# Shaping a minibinder for the ribonuclease P protein

The surface this binder covers on the ribonuclease P protein component runs from a short helix, across neighbouring strands, to a pair of loops. It mixes aromatic and aliphatic side chains with charged ones, most of them positive. The binder is an 84-residue helical protein that meets this surface with its third and fourth helices and the loop between them.

Target sequence: MAVRCWHVVVPRAASVCLSESPVTQHGFPRQVRLLRPGDYRFVFDAPLVKVPLPELLLLARPNTLGHPRIGVIVSKKASKRAVHRNRFKRLVREFFRHNQASLPALDIICIARQDAMALDNPVLTRRLAKAFRKLNERYERTRSEG

Starting binder: QFDFSSPEFTEEMAREFKRRFREAKKEGPEAYKRAQEEVIAQMKSPGLKFLFRVAGILIEFDFSDEDAESILDQAPEIAKKLDQ

In silico complex, binder last:
């Protein structure tokens, strides 16, 4: 059975079949990551929404991509063990993967304070849920007032 | 008095920036915003502007000196690419 590609009207250069089936709805592909210096600059120049928590800070700025993107900044000196920093980044990215469908089209930077490295996985997940809930609430308030 | 127009980062710039912004923060959010824009407007390098925008956010939200220094250590690579 032939695979149906919705880009069939662009036959040569776009013959790659782009699938957003169940496997990719929780994926973390490059297009949902803040990877370039300009991506970080975009948010830092004018963060519309700021959500401070004791363990982390979320900064967010609306984008024109139709979907959210995330970047994570963790102090390399906040923990001498790369394993702890990588665990934190992995947990934030995993949380984003599972919740991105409920997020507006924002470019989001998660900045970890040193205290975040000490939180165990369940506590950190609850803090992230609180942070992203506040992000949505503050963004919606900005939109309904404007 | 202090000249923020140097094309390269210096520790003197960082110390003066931190001192001035902490003082402005005590005066309130509008004074802080003005001080930040005035200092950053003097900078010619897009990379330096980015570096000090990050620093301003870290001061605004009371990041410890240890955390702020470590986060800012990551910014120079980003800043170099912005200057190219």
């Amino acid at each position: 059975m032939a695979v149906r590609c919705w880009h069939v009207v662009v036959p040569r250069a776009a013959s790659v079949c782009l699938s957003e089936s169940p496997v990719t709805q929780h994926g973390f592909p490059r297009q949902v990551r803040l990877l370039r210096p300009g991506d970080y600059r975009f948010v830092f120049d004018a963060p519309l929404v700021k959500v401070p928590l004791p363990e982390l800070l979320l900064l967010a700025r609306p984008n024109t991509l139709g979907h959210p993107r995330i970047g994570v900044i963790v102090s390399k000196k906040a923990s001498k063990r790369a394993v702890h920093r990588n665990r934190f980044k992995r947990l934030v990215r995993e949380f984003f993967r599972h919740n991105q469908a409920s997020l507006p089209a924002l470019d989001i930077i998660c900045i970890a304070r040193q205290d975040a490295m000490a939180l165990d996985n369940p506590v950190l997940t609850r803090r992230l849920a609180k942070a992203f809930r506040k992000l949505n609430e503050r963004y919606e308030r900005t939109r309904s007032e404007g | 008095q202090f000249d923020f127009s140097s094309p390269e980062f210096t520790e003197e710039m960082a110390r003066e920036f931190k001192r001035r912004f902490r003082e402005a923060k005590k005066e309130g959010p509008e004074a802080y915003k003005r001080a930040q824009e005035e200092v950053i407007a003097q900078m010619k390098s897009p990379g330096l502007k980015f570096l000090f925008r990050v620093a301003g956010i870290l001061i605004e939200f009371d990041f410890s000196d240890e955390d702020a220094e470590s986060i800012l250590d990551q910014a120079p690579e980003i800043a170099k690419k912005l200057d190219q």

Every structure and binding effect described here is computed, not measured. Each mutant carries substitutions in the binder and is compared with the baseline, the best design up to that point.

## 1. What does S to E at position 70 do?

The mutant is a poorer predicted binder. In the binder's helix 4, S70 hydrogen bonds to the target's S75 and to the backbone of its K76 and K77. Glutamate still rests against target S75 and K77 but makes none of those bonds. A negative charge near lysines looks attractive, yet the short hydroxyl probably fits this loop better.

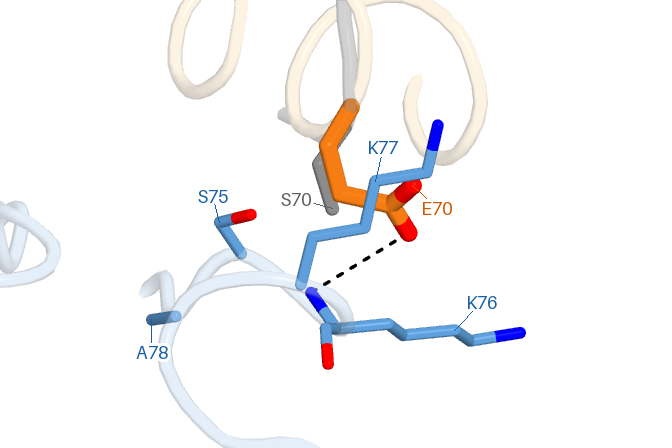
S to E at position 70 beside target S75, K76 and K77, with the old side chain in gray, the new one in orange and target residues in blue. These views use one predicted model apiece and draw its polar contacts as dashes; a bond that most other predictions lack is treated as absent in the text.

## 2. What about R to K at position 53, I to R at 57 and I to T at 78?

This mutant is predicted to bind far worse, and the model cannot place it reliably on the target. In the baseline's helix 3, R53 forms a salt bridge with target D45, and I57 lies against target F44 and L59. In helix 4, I78 touches target P37. Putting a charge on a hydrophobic patch is a plausible culprit, though any of the three substitutions could contribute.

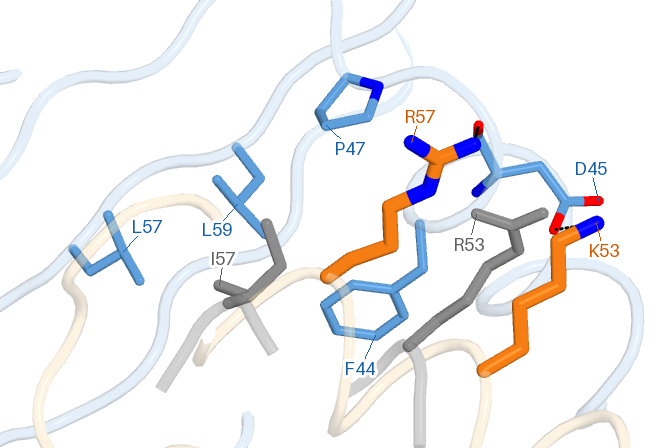
I to R at position 57 and R to K at 53, near target F44, D45 and L59.

## 3. How do F to L at position 50, D to S at 62 and E to Q at 69 fare?

The prediction is about level, so the baseline stays. At position 50 in helix 3, leucine keeps phenylalanine's contacts with target R41 and F44 but loses Y40, which the binder's I78 now reaches. Loop position 62 only grazes target R113 either way, and position 69 in helix 4 gives up a faint contact with target K77. A smaller hydrophobic residue seems tolerable at 50, at least in this company.

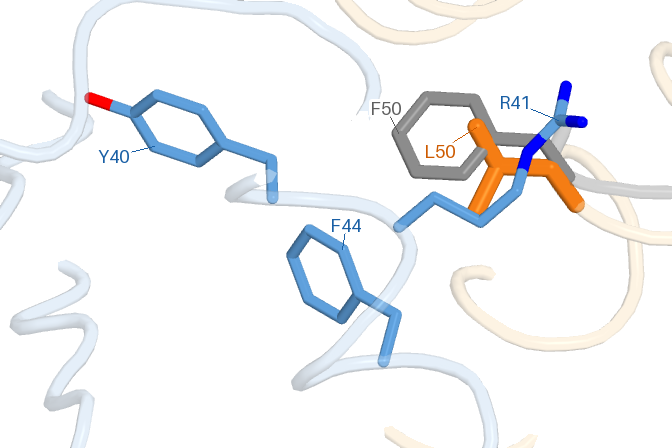
F to L at position 50, with target Y40, R41 and F44.

## 4. Does V to A at position 39 matter?

It does: the mutant comes out ahead in the prediction and becomes the baseline. Position 39, in helix 2, has no lasting contact with the target as either residue. Elsewhere, binder R53 picks up target F44, while binder I71 loses target S75. Alanine favors helices more than valine does, which may help, but the contacts offer no clear explanation.

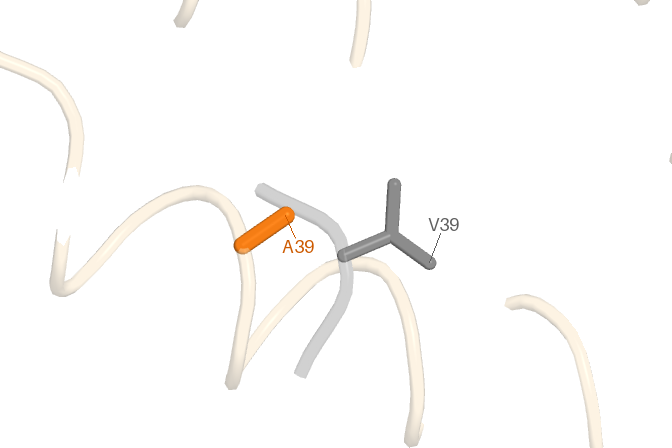
V to A at position 39, with no target residue near enough to show.

## 5. What happens with L to M at position 48?

Predicted binding gets worse. This position belongs to helix 3, but neither side chain engages the target. The more flexible methionine may support the binder's own fold less well.

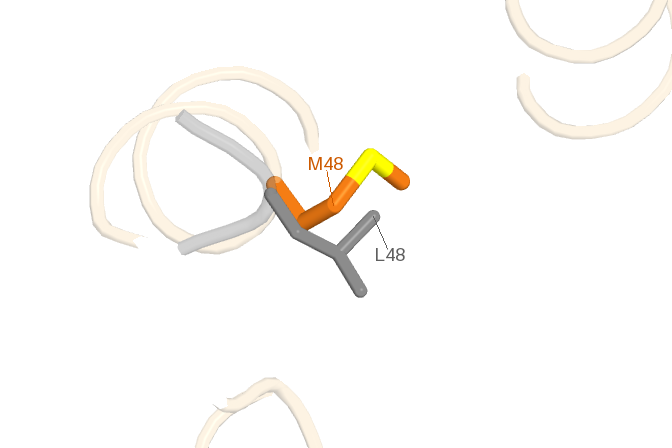
L to M at position 48, with no target residue in range.

## 6. Where do R to Q at position 53, I to V at 57 and Q to D at 74 lead?

Together they come out behind in the prediction. Glutamine at 53 still touches target F44 and D45 but cannot form the salt bridge, and valine at 57 keeps isoleucine's partners. In helix 4, Q74 had hydrogen bonded to the backbone of target V74 and leaned on target K76; the shorter aspartate does neither. Binder S70 also stops nestling against target S75. The lost polar links are likely costs, though their shares cannot be separated.

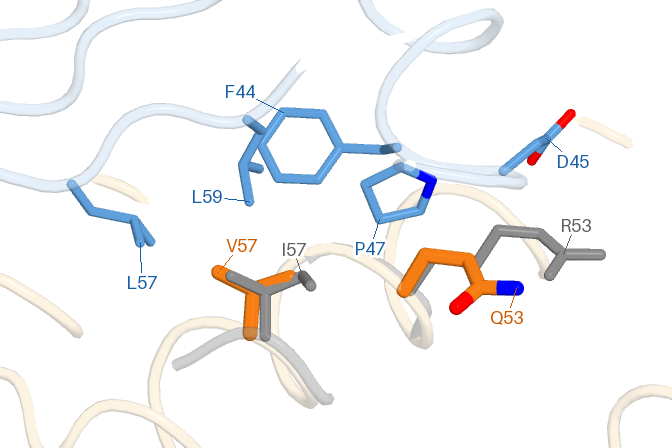
I to V at position 57 and R to Q at 53, near target F44, D45 and L59.

## 7. What comes of T to S at position 10?

The result is a poorer predicted binder. Position 10 sits in the loop before helix 1 and stays off the target. The interface actually gains links, with binder D67 hydrogen bonding to target S75 and binder E69 forming a salt bridge with target K77, so the contacts do not explain the decline.

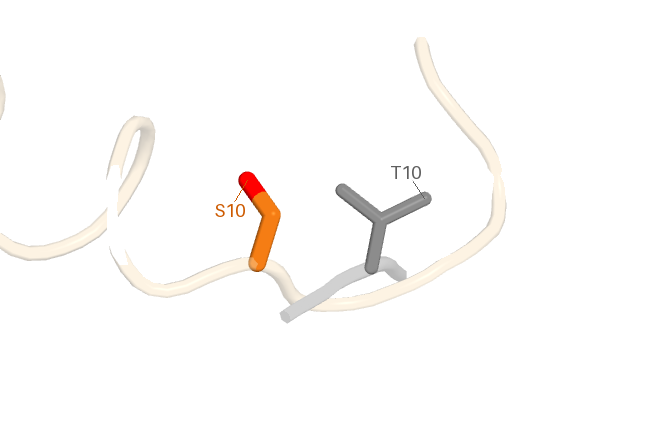
T to S at position 10, with the old binder laid onto the new pose and no target residue nearby.

## 8. How does E to Y at position 60 turn out?

The mutant is predicted to bind worse. From helix 3, E60 forms a salt bridge with target K50, whereas tyrosine finds no stable partner. Binder I71 regains target S75, and binder K81 loses target P37. Leaving the target's lysine without this polar partner probably contributes.

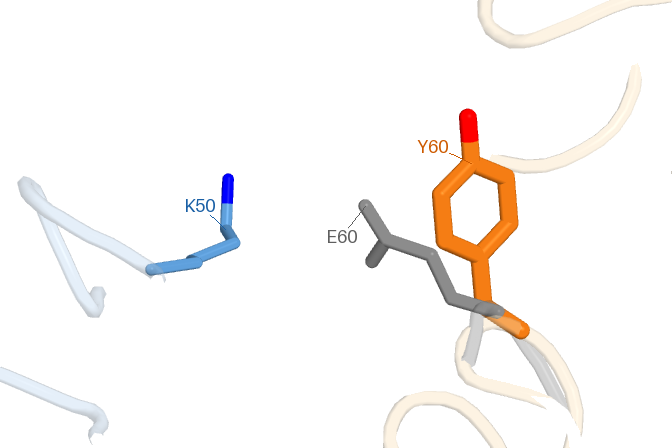
E to Y at position 60, beside target K50.

## 9. And F to L at position 52?

This one falls behind in the prediction. Although it is next to R53 in helix 3, position 52 makes no sustained target contact before or after. The larger ring may fill space within the binder that leucine cannot.

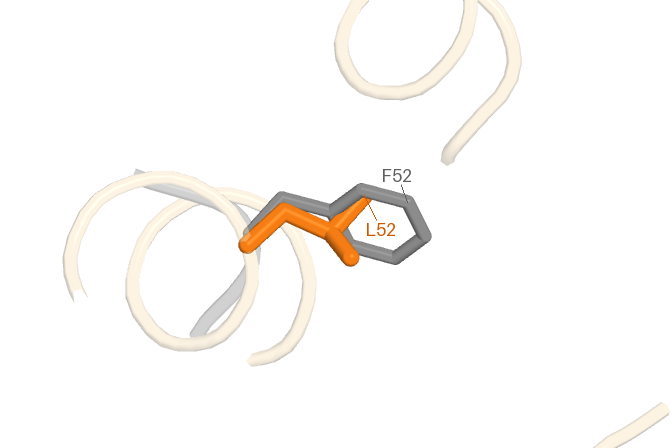
F to L at position 52, with no target residue close enough to draw.

## 10. What follows from R to H at position 53, F to I at 61 and F to N at 63?

The mutant is a far poorer predicted binder, with no trustworthy bound arrangement. In the baseline, F61 at the end of helix 3 covers target K50, P52 and L57, and its backbone hydrogen bonds to target R113. F63, in the following loop, lies against target L57, I111 and R113. Removing both rings along with the arginine that pairs with target D45 probably strips away too much, but no single substitution can be blamed.

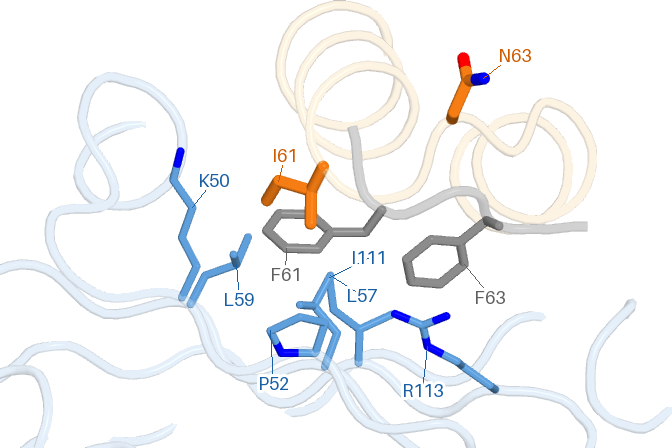
F to I at position 61 and F to N at 63, among target K50, P52, L57, I111 and R113.

## 11. What do F to L at position 9, Q to A at 36 and L to F at 51 do?

They yield a better predicted binder, and all three are carried forward. The positions lie in the opening loop, helix 2 and helix 3 respectively, and none holds a contact with the target in either design. At the interface, binder R53 merely loses target F44. Better internal packing or helix stability is a possible reason, which the contacts cannot confirm.

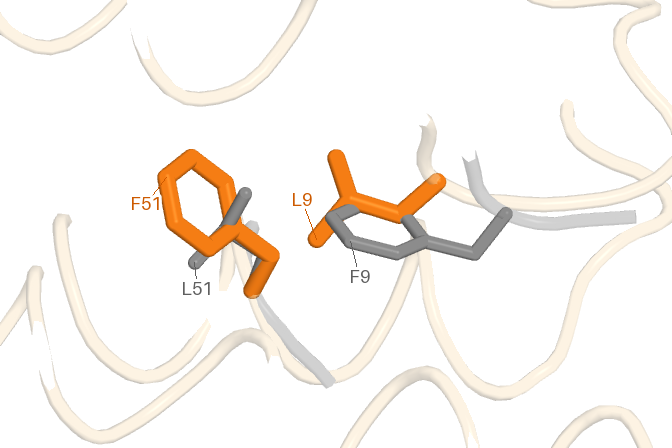
F to L at position 9 and L to F at 51, with no target residue in range.

## 12. How about E to P at position 11, Y to L at 32 and A to I at 55?

The combination lands far behind in the prediction. These positions, in helices 1, 2 and 3 respectively, stay clear of the target, and binder I71 even gains a contact with target I111. The trouble may be internal: proline restricts the backbone, while the other two substitutions remove bulk in one place and add it in another.

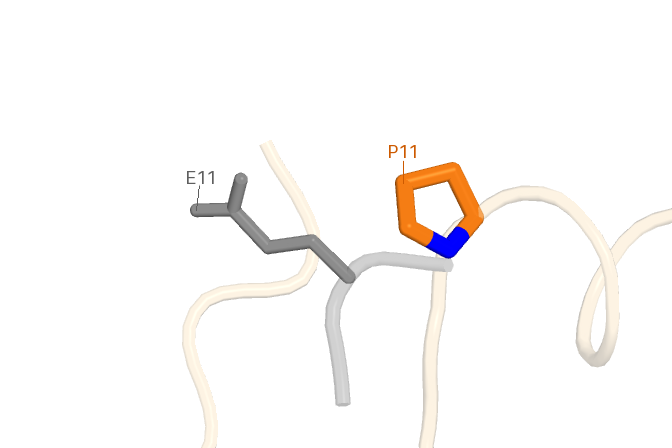
E to P at position 11, with the old binder laid onto the new pose and no target residue close by.

## 13. What is the effect of K to L at position 18?

The mutant is predicted to bind far worse. Neither residue at this helix 1 position has a persistent target contact, so the interface does not account for the drop. Trading a charge for a hydrophobic side chain might alter how the binder's helices settle together.

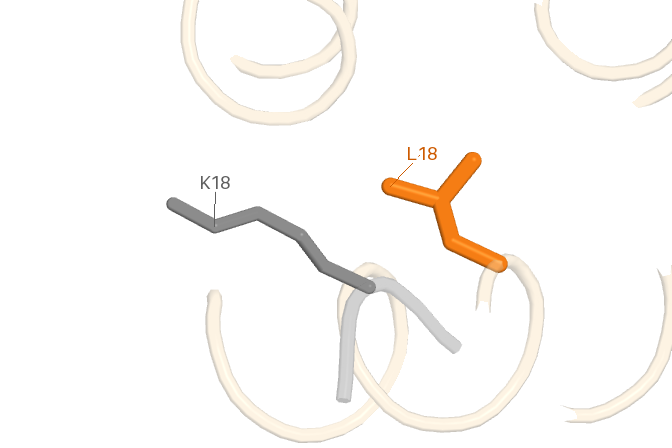
K to L at position 18, with the old binder laid onto the new pose and no target residue drawn.

## 14. What happens with S to A at position 6, D to N at 62 and P to I at 76?

This mutant is predicted to bind better and takes over as the baseline. In the loop after helix 3, D62 only brushed target R113, whereas N62 hydrogen bonds to it through the binder's backbone. Position 6, in the opening loop, and position 76, in helix 4, remain off the target. Both the new bond and the removal of a proline from an interface helix could help, and neither is tested alone.

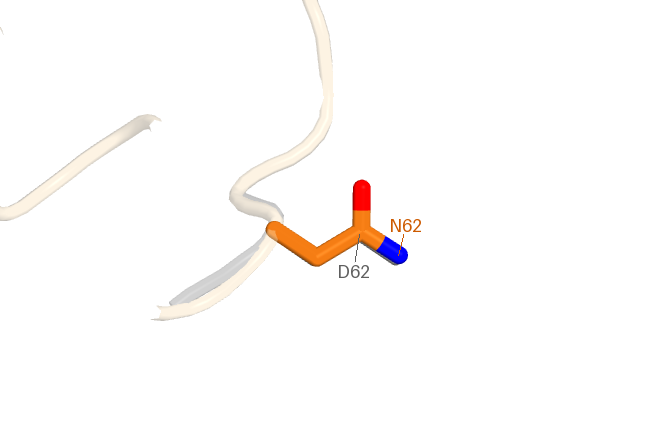
D to N at position 62, with no target residue close enough to be drawn.

## 15. Does E to Q at position 60 change anything?

Very little: predicted binding is about the same, and the baseline keeps its glutamate. The salt bridge to target K50 becomes a hydrogen bond. Set beside the tyrosine mutant, this suggests that a polar link to the lysine matters more than a full negative charge.

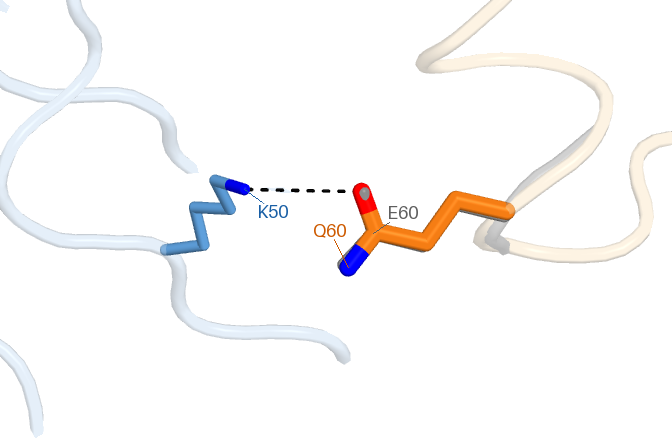
E to Q at position 60, beside target K50.

## 16. How do P to E at position 46, E to P at 60 and S to F at 70 fare?

They make a much poorer predicted binder, for which no dependable pose emerges. In the baseline, P46 in helix 3 just skims target R41, E60 pairs with target K50, and S70 sits against target S75 while bonding to the backbone of target K76. Proline at 60 gives up the polar side chain and may distort its helix, and phenylalanine at 70 puts a large ring where a hydroxyl fitted. Either could be disruptive.

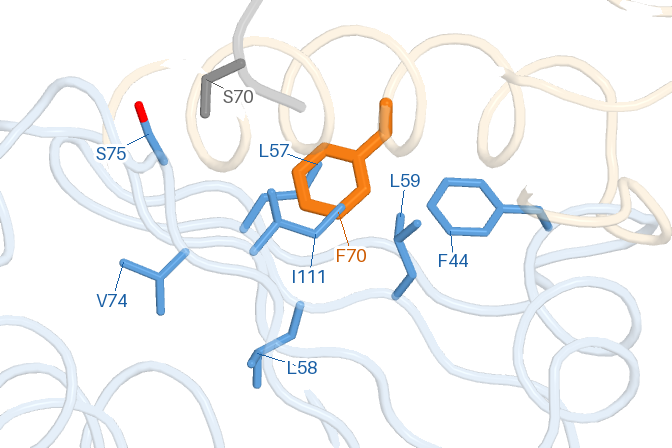
S to F at position 70, with the mutant laid onto the earlier design's pose near target L57, V74, S75 and I111.

## 17. What about F to W at position 50, E to R at 66 and D to S at 67?

The mutant comes out far behind in the prediction, and its pose shifts. Tryptophan at 50 keeps target R41 and F44 but loses Y40. In helix 4, E66 rested against target K77, which arginine hardly reaches, perhaps because like charges repel. D67 had hydrogen bonded to target S75 and the backbone of Q114 while touching R113; serine only skims target S75 and K77.

Binder I57 also slides from target F44 to P47. New links from binder F2 to target R41 and from binder S70 to target S75 evidently do not compensate. Losing two acids beside basic loops is a plausible cause, though the bulkier ring may contribute.

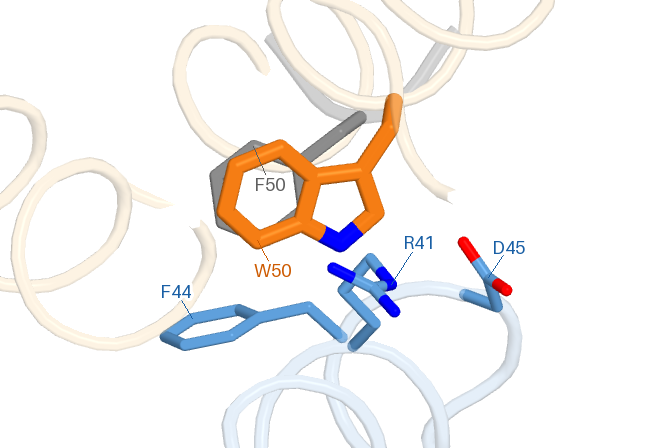
F to W at position 50 near target R41, F44 and D45, with the old binder laid onto the new pose.

## The final design

The best design is mutant 14, which also inherits the substitutions of mutants 4 and 11. It is predicted to bind far better than the starting binder, and its modelled interface is confident.

Final binder: QFDFSAPELTEEMAREFKRRFREAKKEGPEAYKRAAEEAIAQMKSPGLKFFFRVAGILIEFNFSDEDAESILDQAIEIAKKLDQ

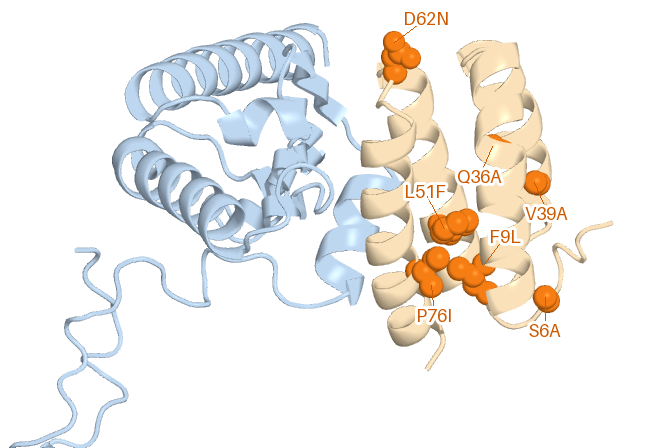
The whole final complex, with the target in pale blue, the binder in pale orange and side chains that differ from the start as orange spheres.

## What this target wants from a binder

The predictions favor a hydrophobic strip along the binder. F50, V54 and I57 gather around target F44; F61 and F63 cover target P52, L57 and I111; I71 meets target I73; and I78 and L82 lie against target P37. Leucine appears acceptable at 50.

Around that strip, they favor well-matched polar groups: arginine at 53 for target D45, glutamate or glutamine at 60 for target K50, and a small serine at 70 for the target's S75 to K77 loop. D67 and Q74 bond to the target's backbone, the backbone at 61 and 62 bonds to target R113, and E66 sits by target K77. Apart from positions 60 and 70, the evidence for these roles comes from modelled contacts and combined substitutions.

The predictions argue against a larger side chain at 70 or tyrosine at 60 and, less directly, against a charge at 57, losing the rings at 61 and 63, or removing the acids at 66 and 67. Positions off the interface count too. The predictions prefer the binder's T10, K18, L48 and F52 to the alternatives tried, along with alanine at 39, and every retained substitution except the one at 62 lies where the binder has no lasting contact with the target.